The target is the plastocyanin-like domain of Laccase-4 from Thanatephorus cucumeris.

Target sequence: VDDASTVVMLEDWYHTPAPVLEKQMFSTNNTALLSPVPDSGLINGKGRYVGGPAVPRSVINVKRGKRYRLRVINASAIGSFTFSIEGHRLTVIEADGIPHQPLPVDSFQIYAGQRYSVIVEANQTAANYWIRAPMTVAGAGTNANLDPTNVFAVLHYE

Starting minibinder sequence: SRYERIYDLFERVERAVKKVAETPEFQSLSVEEQLAGMREYLLNDIYPSQIRPVAEDENEAYKLMFAMFHFFQRYIKQADEERSR

In silico complex, binder last:
Amino acid sequence: VDDASTVVMLEDWYHTPAPVLEKQMFSTNNTALLSPVPDSGLINGKGRYVGGPAVPRSVINVKRGKRYRLRVINASAIGSFTFSIEGHRLTVIEADGIPHQPLPVDSFQIYAGQRYSVIVEANQTAANYWIRAPMTVAGAGTNANLDPTNVFAVLHYE
Amino acid sequence: SRYERIYDLFERVERAVKKVAETPEFQSLSVEEQLAGMREYLLNDIYPSQIRPVAEDENEAYKLMFAMFHFFQRYIKQADEERSR
Repeated sequence: VDDASTVVMLEDWYHTPAPVLEKQMFSTNNTALLSPVPDSGLINGKGRYVGGPAVPRSVINVKRGKRYRLRVINASAIGSFTFSIEGHRLTVIEADGIPHQPLPVDSFQIYAGQRYSVIVEANQTAANYWIRAPMTVAGAGTNANLDPTNVFAVLHYE
Repeated sequence: SRYERIYDLFERVERAVKKVAETPEFQSLSVEEQLAGMREYLLNDIYPSQIRPVAEDENEAYKLMFAMFHFFQRYIKQADEERSR
């Protein structure tokens, strides 16, 4: 299965509007290492920040016995993620639009602007499984709103 | 879907930028000149023609442009390292 339902967009989220961030990030100063720290990480537009509302997680539906090509994109300004799905092996078949020999992995790191295509076999007991994408943010800054491990969605067996 | 349109946008921009990056004119530039030219190309050409029309608002458009810039910054630096070998 390879359609619009199997696109997974990861992004960092900032409460500060992006045009204000643009001035900070495209500055000619050597302080680019002090890039803004995101407030949260999102999977398909849903995420949670520390002390915020318990927003529902995004859901990716699968039918047991089918194979899915997940198209994973990191559309973040800064953050990178480590992508995995509980109980499922991921087979990387394409990176940044370039096909390559299948490479089975348990997880992969994806940087801003990168894209990966992975094959997931829906071969587990029919249940819900976590899709995890903990964030890594380079630089020295901190943000009390950010729990970088709290980046989740649900793989749901129909 | 919105996410599929964003995915396709990255593919289109990546192809366009890589074609420019393959030209002898671009490859003759220093890394610093390549990065500066890439910044200008994204801000002045790709953003208004490709990114802004797909994005829901300017906030999303700027974030997408930043993601693309960081991708191409890594691309340029990796290509430079390979030429240095």

Nothing here is measured in an experiment: the structures and the effects on binding are all computational predictions.

Is the F71A version a better binder than the baseline, which for now is the starting sequence?

Result: No, the two are predicted to be on par. In the binder's fourth helix, F71 lies against target D96, G113 and Q114, whereas alanine reaches only G113. The phenyl ring apparently adds little beside these polar neighbours. The baseline changes only when a design improves on it, so F71 stays.

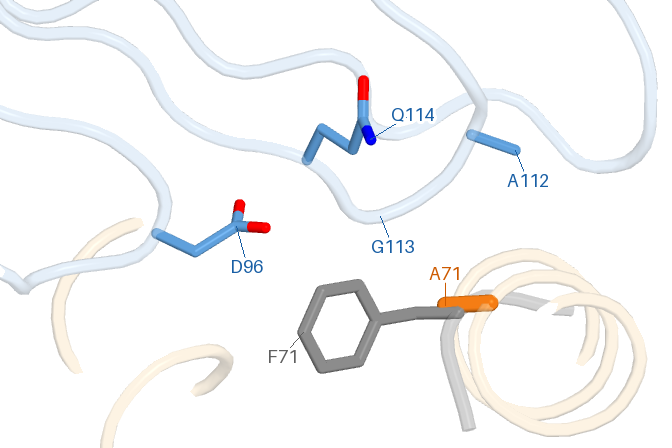
F71A beside target D96, A112, G113 and Q114, with the old side chain gray, the new one orange and target residues blue. Dashes in these pictures mark polar contacts in a single prediction; a bond that most other predictions lack is treated as absent in the text.

Is there any binding benefit from S1Y together with F71H?

Result: Neither benefit nor harm is predicted. At the binder's N-terminus, S1 only grazes target A4, while tyrosine rests against A4 and S5. Histidine at binder position 71 keeps target G113 but loses D96 and Q114. The replacements may each matter little, or they may cancel.

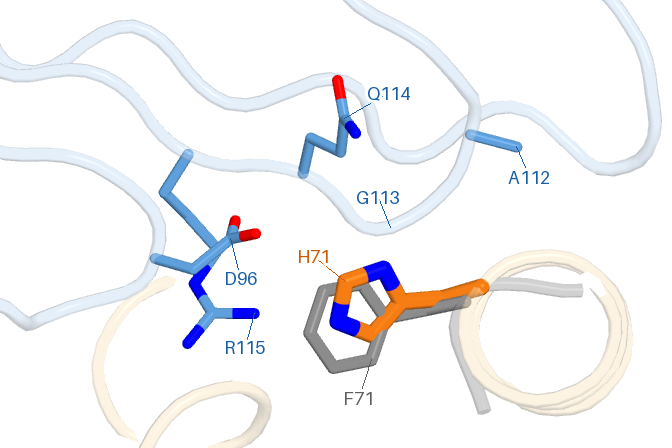
F71H near target D96, G113, Q114 and R115.

Does F66I leave binding intact?

Result: Yes, predicted binding is essentially untouched. F66, in the binder's fourth helix, sits among target L21, E22, M25, F26 and A77, and isoleucine retains all but L21. This largely hydrophobic patch seems to accept a branched aliphatic side chain in place of a ring.

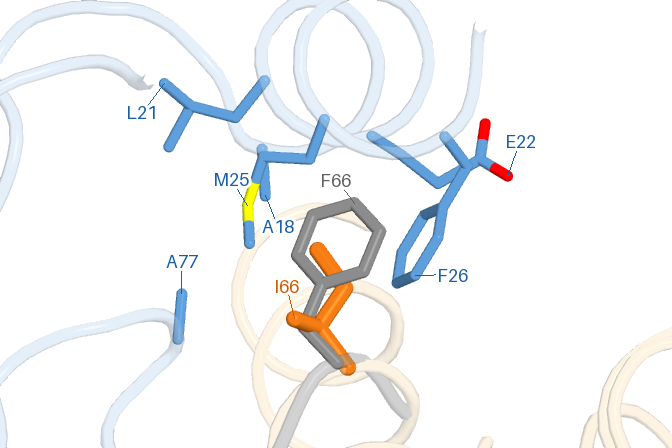
F66I among target L21, E22, M25, F26 and A77.

Were the binder to carry both Y3L and F66I, how would it fare?

Result: Likely on par with the baseline. In the binder's first helix, leucine preserves Y3's contacts with target V7, M9 and N44 but cannot form its hydrogen bonds to the backbone of N44 and G45. Binder I66 meets target E22, M25 and A77. Nonpolar contact may matter more than the hydroxyl at position 3.

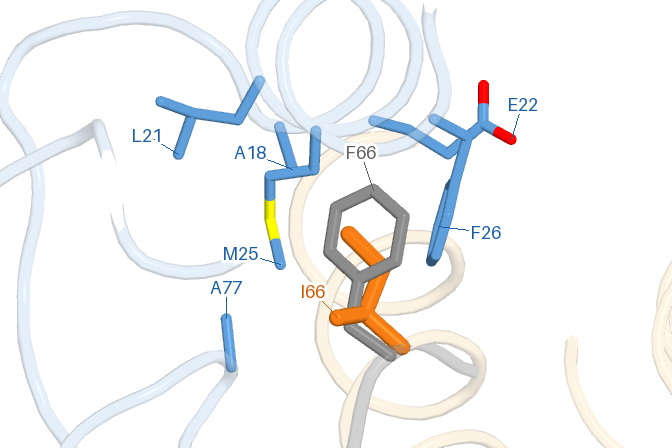
The F66I replacement of this pair, with target E22, M25, F26 and A77.

In which direction does Q73A push binding?

Result: Nowhere; predicted binding stays put. Position 73 is in the binder's fourth helix, but neither glutamine nor alanine makes lasting contact with the target, so there is probably little to lose.

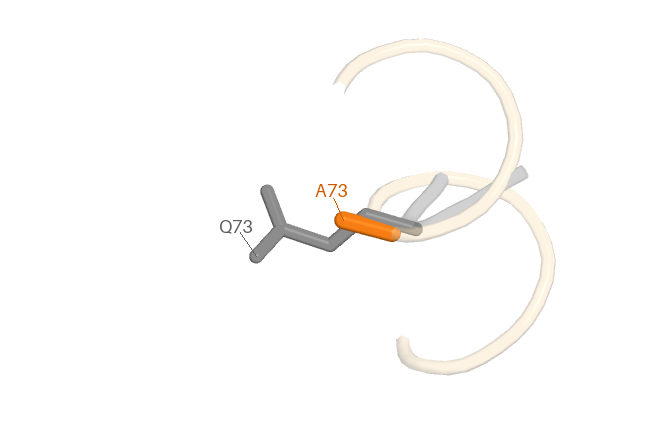
Q73A, with no target residue near enough to draw.

Is the H70Q version a better binder than the baseline?

Result: Yes, it is predicted to be the better binder. In the fourth helix, H70 hydrogen-bonds to the backbone of target A77, while glutamine in this model lies against target A112 instead. Binder E58 also gains contact with target P19. A flexible amide may fit between these target loops more easily than a ring, though the contacts do not settle the reason. H70Q joins the baseline.

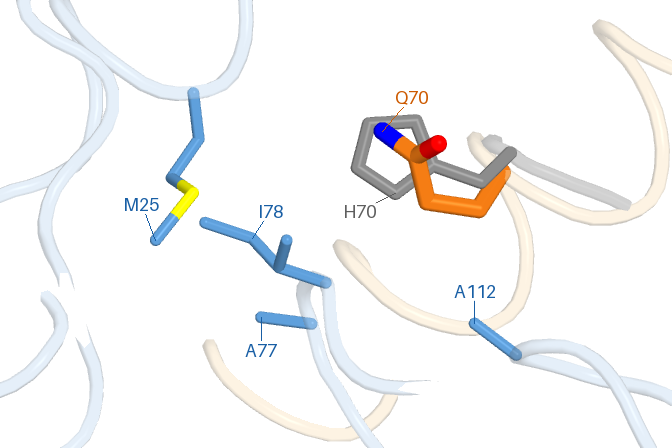
H70Q near target M25, A77, I78 and A112.

Does binding benefit from I51L combined with L64I?

Result: No benefit is predicted, and no harm. Binder position 51, in the third helix, has no stable target contact with either residue. Position 64, in the fourth, only brushes target A75 before and after. Exchanging these similar side chains at the margins appears to change little.

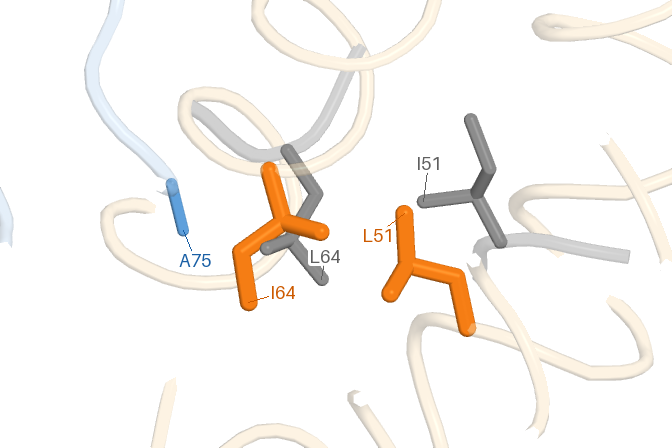
L64I and I51L, shown with target A75.

Does binding hold up under D45E?

Result: Yes, it is predicted to be essentially unchanged. The replacement keeps the negative charge at a site in the binder's third helix where neither side chain steadily engages the target.

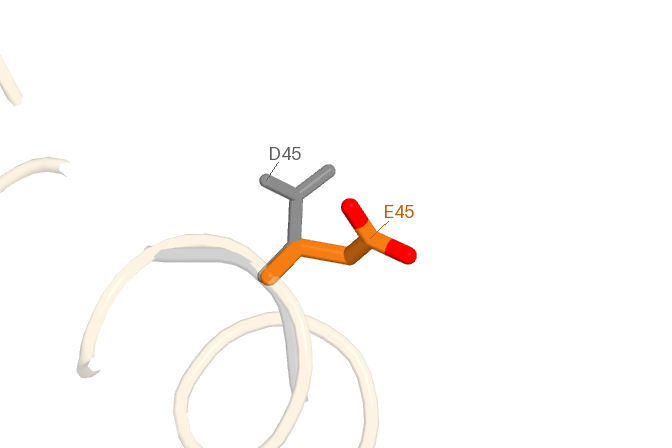
D45E, with no target residue close enough to show.

How would a binder carrying N59L and F66L fare against the target?

Result: Likely worse than the baseline. Both sites are in the binder's fourth helix. N59 hydrogen-bonds to the backbone of target A18, and leucine trades that bond for contact with W13 and A18. Binder L66 keeps target M25, F26 and A77 but loses A18 and E22. The earlier tolerance of F66I casts suspicion on N59L, but leucine is shaped differently from isoleucine, and neither replacement is tested alone.

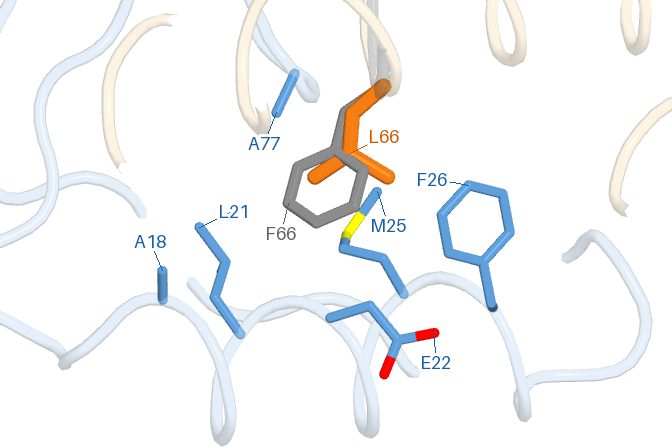
F66L among target A18, E22, M25, F26 and A77.

Which way does A67R move binding?

Result: Sharply downward, by prediction. A67, in the binder's fourth helix, sets its methyl group against target A75. With arginine, the model yields no reliable bound arrangement, so there are no new contacts to read. A long, charged side chain probably cannot fit so close to the target loop.

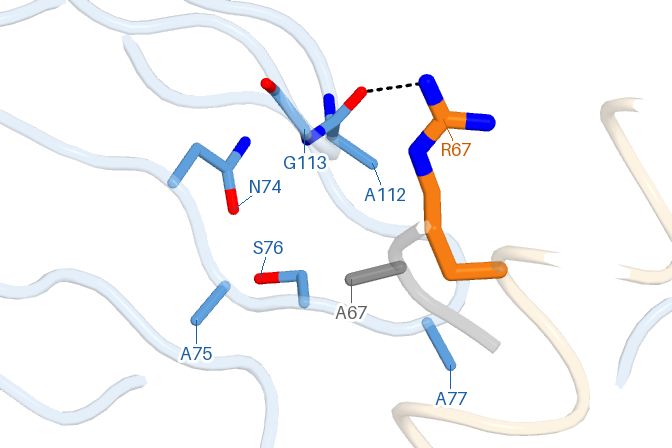
A67R near target N74, A75, S76 and G113.

Does R74P make a better binder than the baseline?

Result: No, it is predicted to be a poorer one. Binder R74 lies along target Y111 and hydrogen-bonds to the backbone of A112, while proline makes no persistent contact. Proline also lacks a backbone NH and may distort the fourth helix. Farther away, binder E11 loses its salt bridge to target R115.

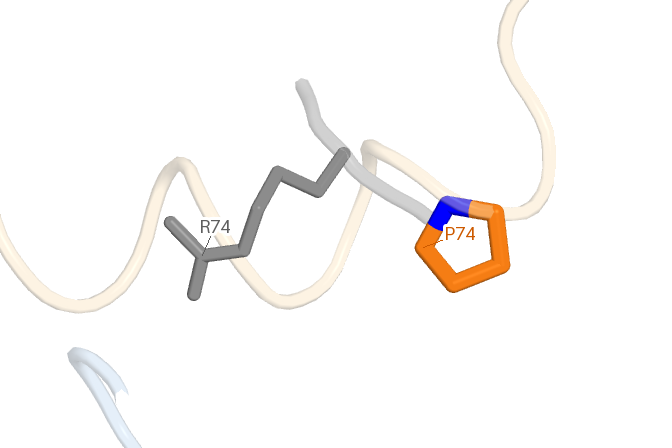
R74P, with the old binder laid onto the new pose and no target residue near enough to draw.

Is there any binding benefit from E14D?

Result: Yes, a predicted benefit. In the binder's first helix, E14 forms a salt bridge with target R115 but also sits close to the negative charge of target D96. The shorter aspartate keeps the bridge, rests against R115 and no longer crowds D96. The gain plausibly comes from easing repulsion while preserving attraction. E14D is carried forward with H70Q.

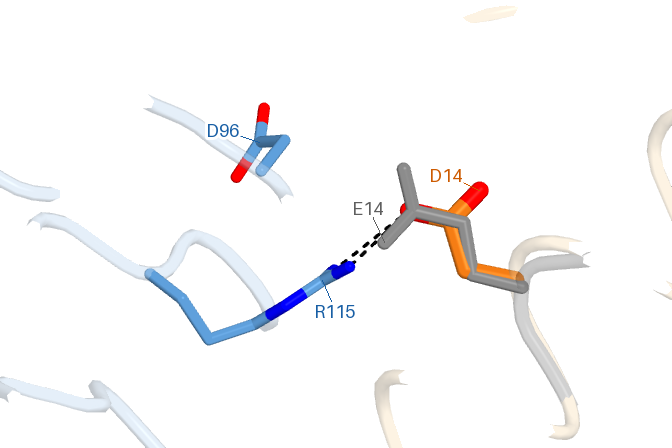
E14D beside target D96 and R115.

Does R74W leave binding intact?

Result: No, it severely impairs predicted binding. Tryptophan merely skims target Q114, giving up arginine's contact with Y111 and its hydrogen bond to the A112 backbone. Tryptophan is much easier to accommodate in a helix than proline, so the losses with both suggest that arginine's own interactions matter.

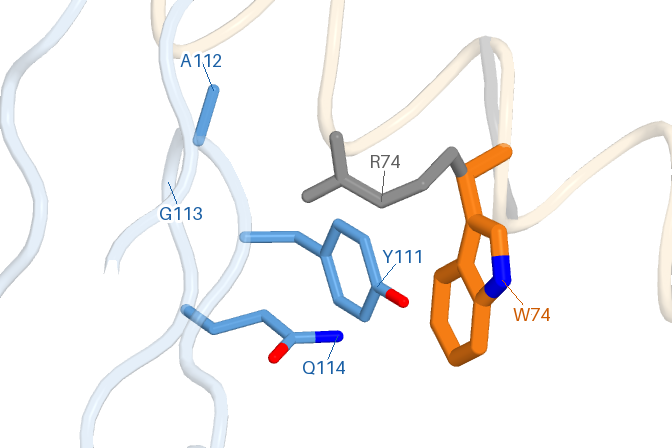
R74W near target Y111, A112, G113 and Q114.

Were the binder to carry A67S, how would it compare with the baseline?

Result: Likely about level. Serine keeps the contact with target A75 and adds hydrogen bonds to the backbone of N74, S76 and G113. These may only repay the cost of removing water from the hydroxyl. Alongside A67R, this design suggests that small size is the main requirement here.

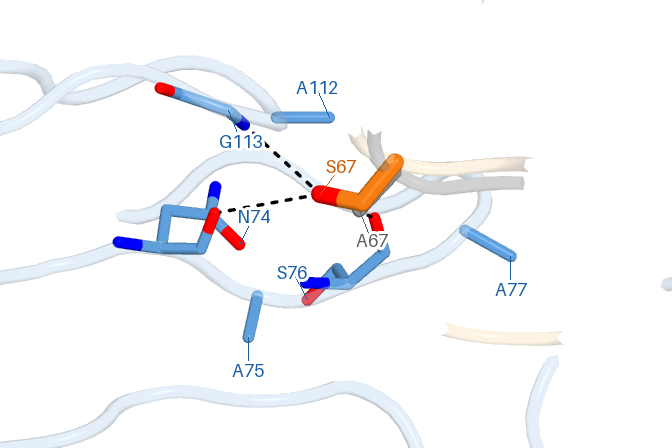
A67S among target N74, A75, S76 and G113.

In which direction does the binder replacement E11L push binding?

Result: Steeply downward in the prediction. E11, in the first helix, forms a salt bridge with target R115, whereas leucine makes only glancing contact with G97 and R115. Binder Y7 gains hydrogen bonds to target E94 and S117, but these evidently do not compensate. The charge pair appears important even with binder D14 nearby.

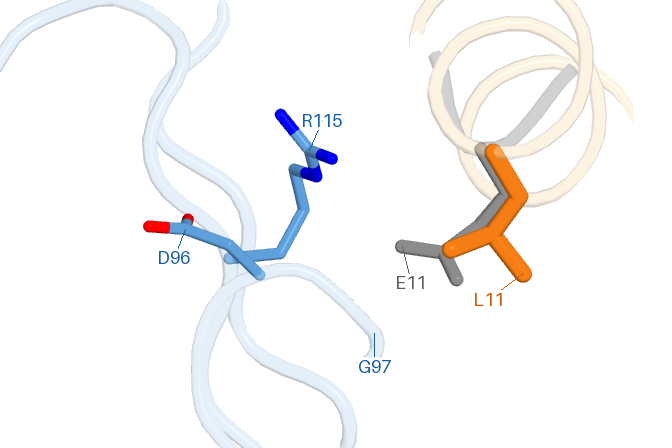
E11L near target D96, G97 and R115.

Is the version with L64F and F71Y a better binder than the baseline?

Result: Yes, it is predicted to bind better. In the binder's fourth helix, F64 settles against target A75, which leucine hardly reaches. Y71 keeps the ring's contacts with target D96, G113 and Q114 and adds a hydrogen bond to D96. Fuller packing and a hydroxyl suited to a carboxylate could both help, but their shares cannot be separated. Both replacements enter the baseline.

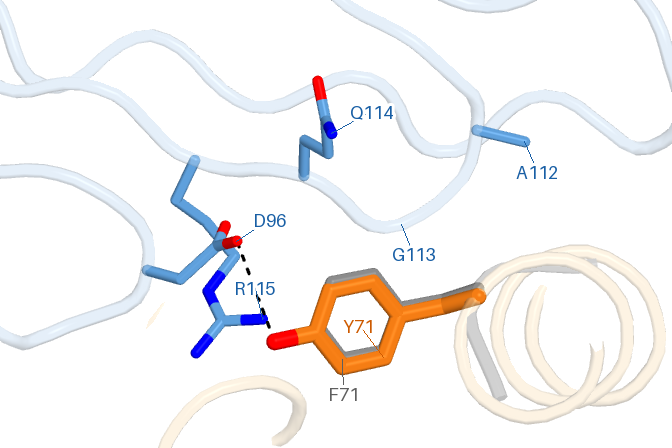
F71Y beside target D96, G113, Q114 and R115.

Does binding gain anything from the binder replacements E11W and K63W together?

Result: Nothing; the pair is a large predicted liability. Binder W11 touches target G97 but forfeits the salt bridge to R115. In the fourth helix, K63 pairs with the target's own E11 and hydrogen-bonds to the D12 backbone; tryptophan exchanges these for contact with target Y14, A18, L21 and A77. Binder Y71 also loses its bond to target D96. Given E11L, position 11 could explain much of the drop, so the cost of K63W itself is unknown.

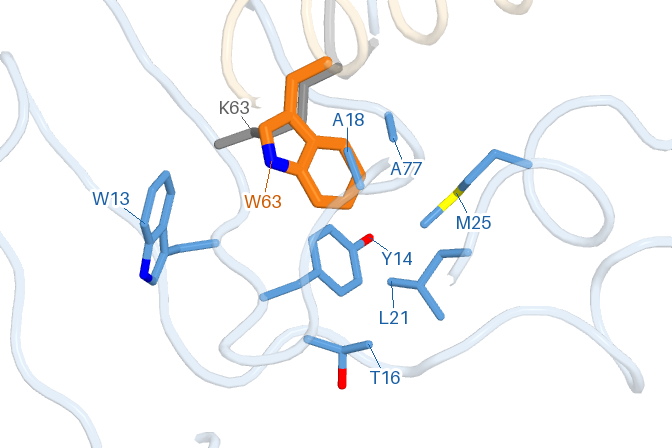
K63W among target Y14, A18, L21 and A77.

Is binding preserved with Y62H?

Result: No, predicted binding is impaired. Y62, in the binder's fourth helix, spreads across A18, P19 and E22 of a target helix. The smaller histidine retains P19 and hydrogen-bonds to E22 but loses A18. Broad coverage by the ring seems worth more here than the new polar bond.

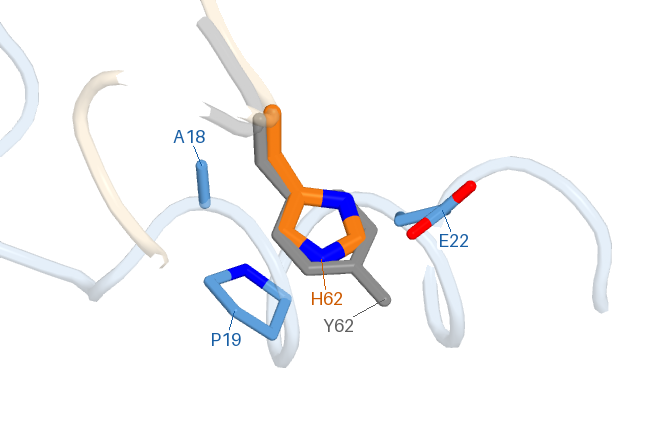
Y62H against target A18, P19 and E22.

The best design overall carries E14D, L64F, H70Q and F71Y, and is predicted to bind far better than the starting one, with a confidently modelled interface.

Its sequence: SRYERIYDLFERVDRAVKKVAETPEFQSLSVEEQLAGMREYLLNDIYPSQIRPVAEDENEAYKFMFAMFQYFQRYIKQADEERSR

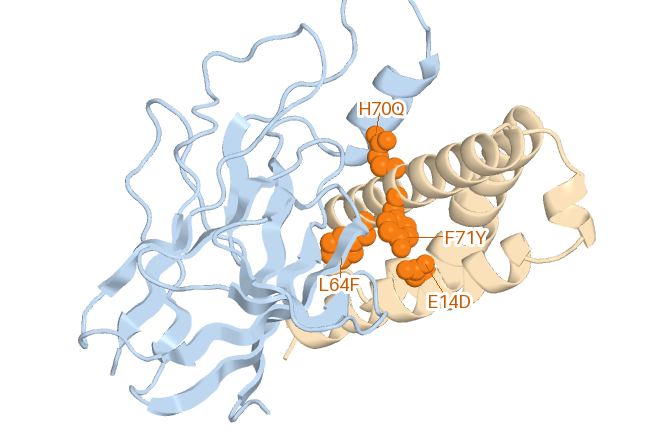
The whole final complex, with the target pale blue, the binder pale orange and the side chains that differ from the start as orange spheres.

The predictions favor a binder that engages this target through its first and fourth helices. On the first, they favor acidic side chains facing target R115: glutamate at position 11, and at 14 the shorter aspartate, which seems to avoid repulsion from target D96. Binder Y3, I6, Y7 and F10 cover a surface that includes target V7, M9 and I73, while binder E4 and D8 pair with target R71. Of this latter group only Y3 is varied, and leucine is tolerated there.

On the fourth helix, the predictions favor tyrosine over histidine at 62, a sizeable hydrophobic residue at 66, a small one at 67, glutamine at 70 and arginine at 74. In the final model, Q70 both touches target A112 and hydrogen-bonds to the A77 backbone. Binder F64 and Y71 are favored as a pair. N59 and K63 seem worth keeping for their polar bonds, although each is replaced only alongside another residue.

The changes to avoid, by these predictions, are a hydrophobic residue at binder position 11, a bulky charged one at 67, and proline or tryptophan at 74. Conservative replacements away from the target bring no predicted gain, and an added hydrogen bond does not guarantee one.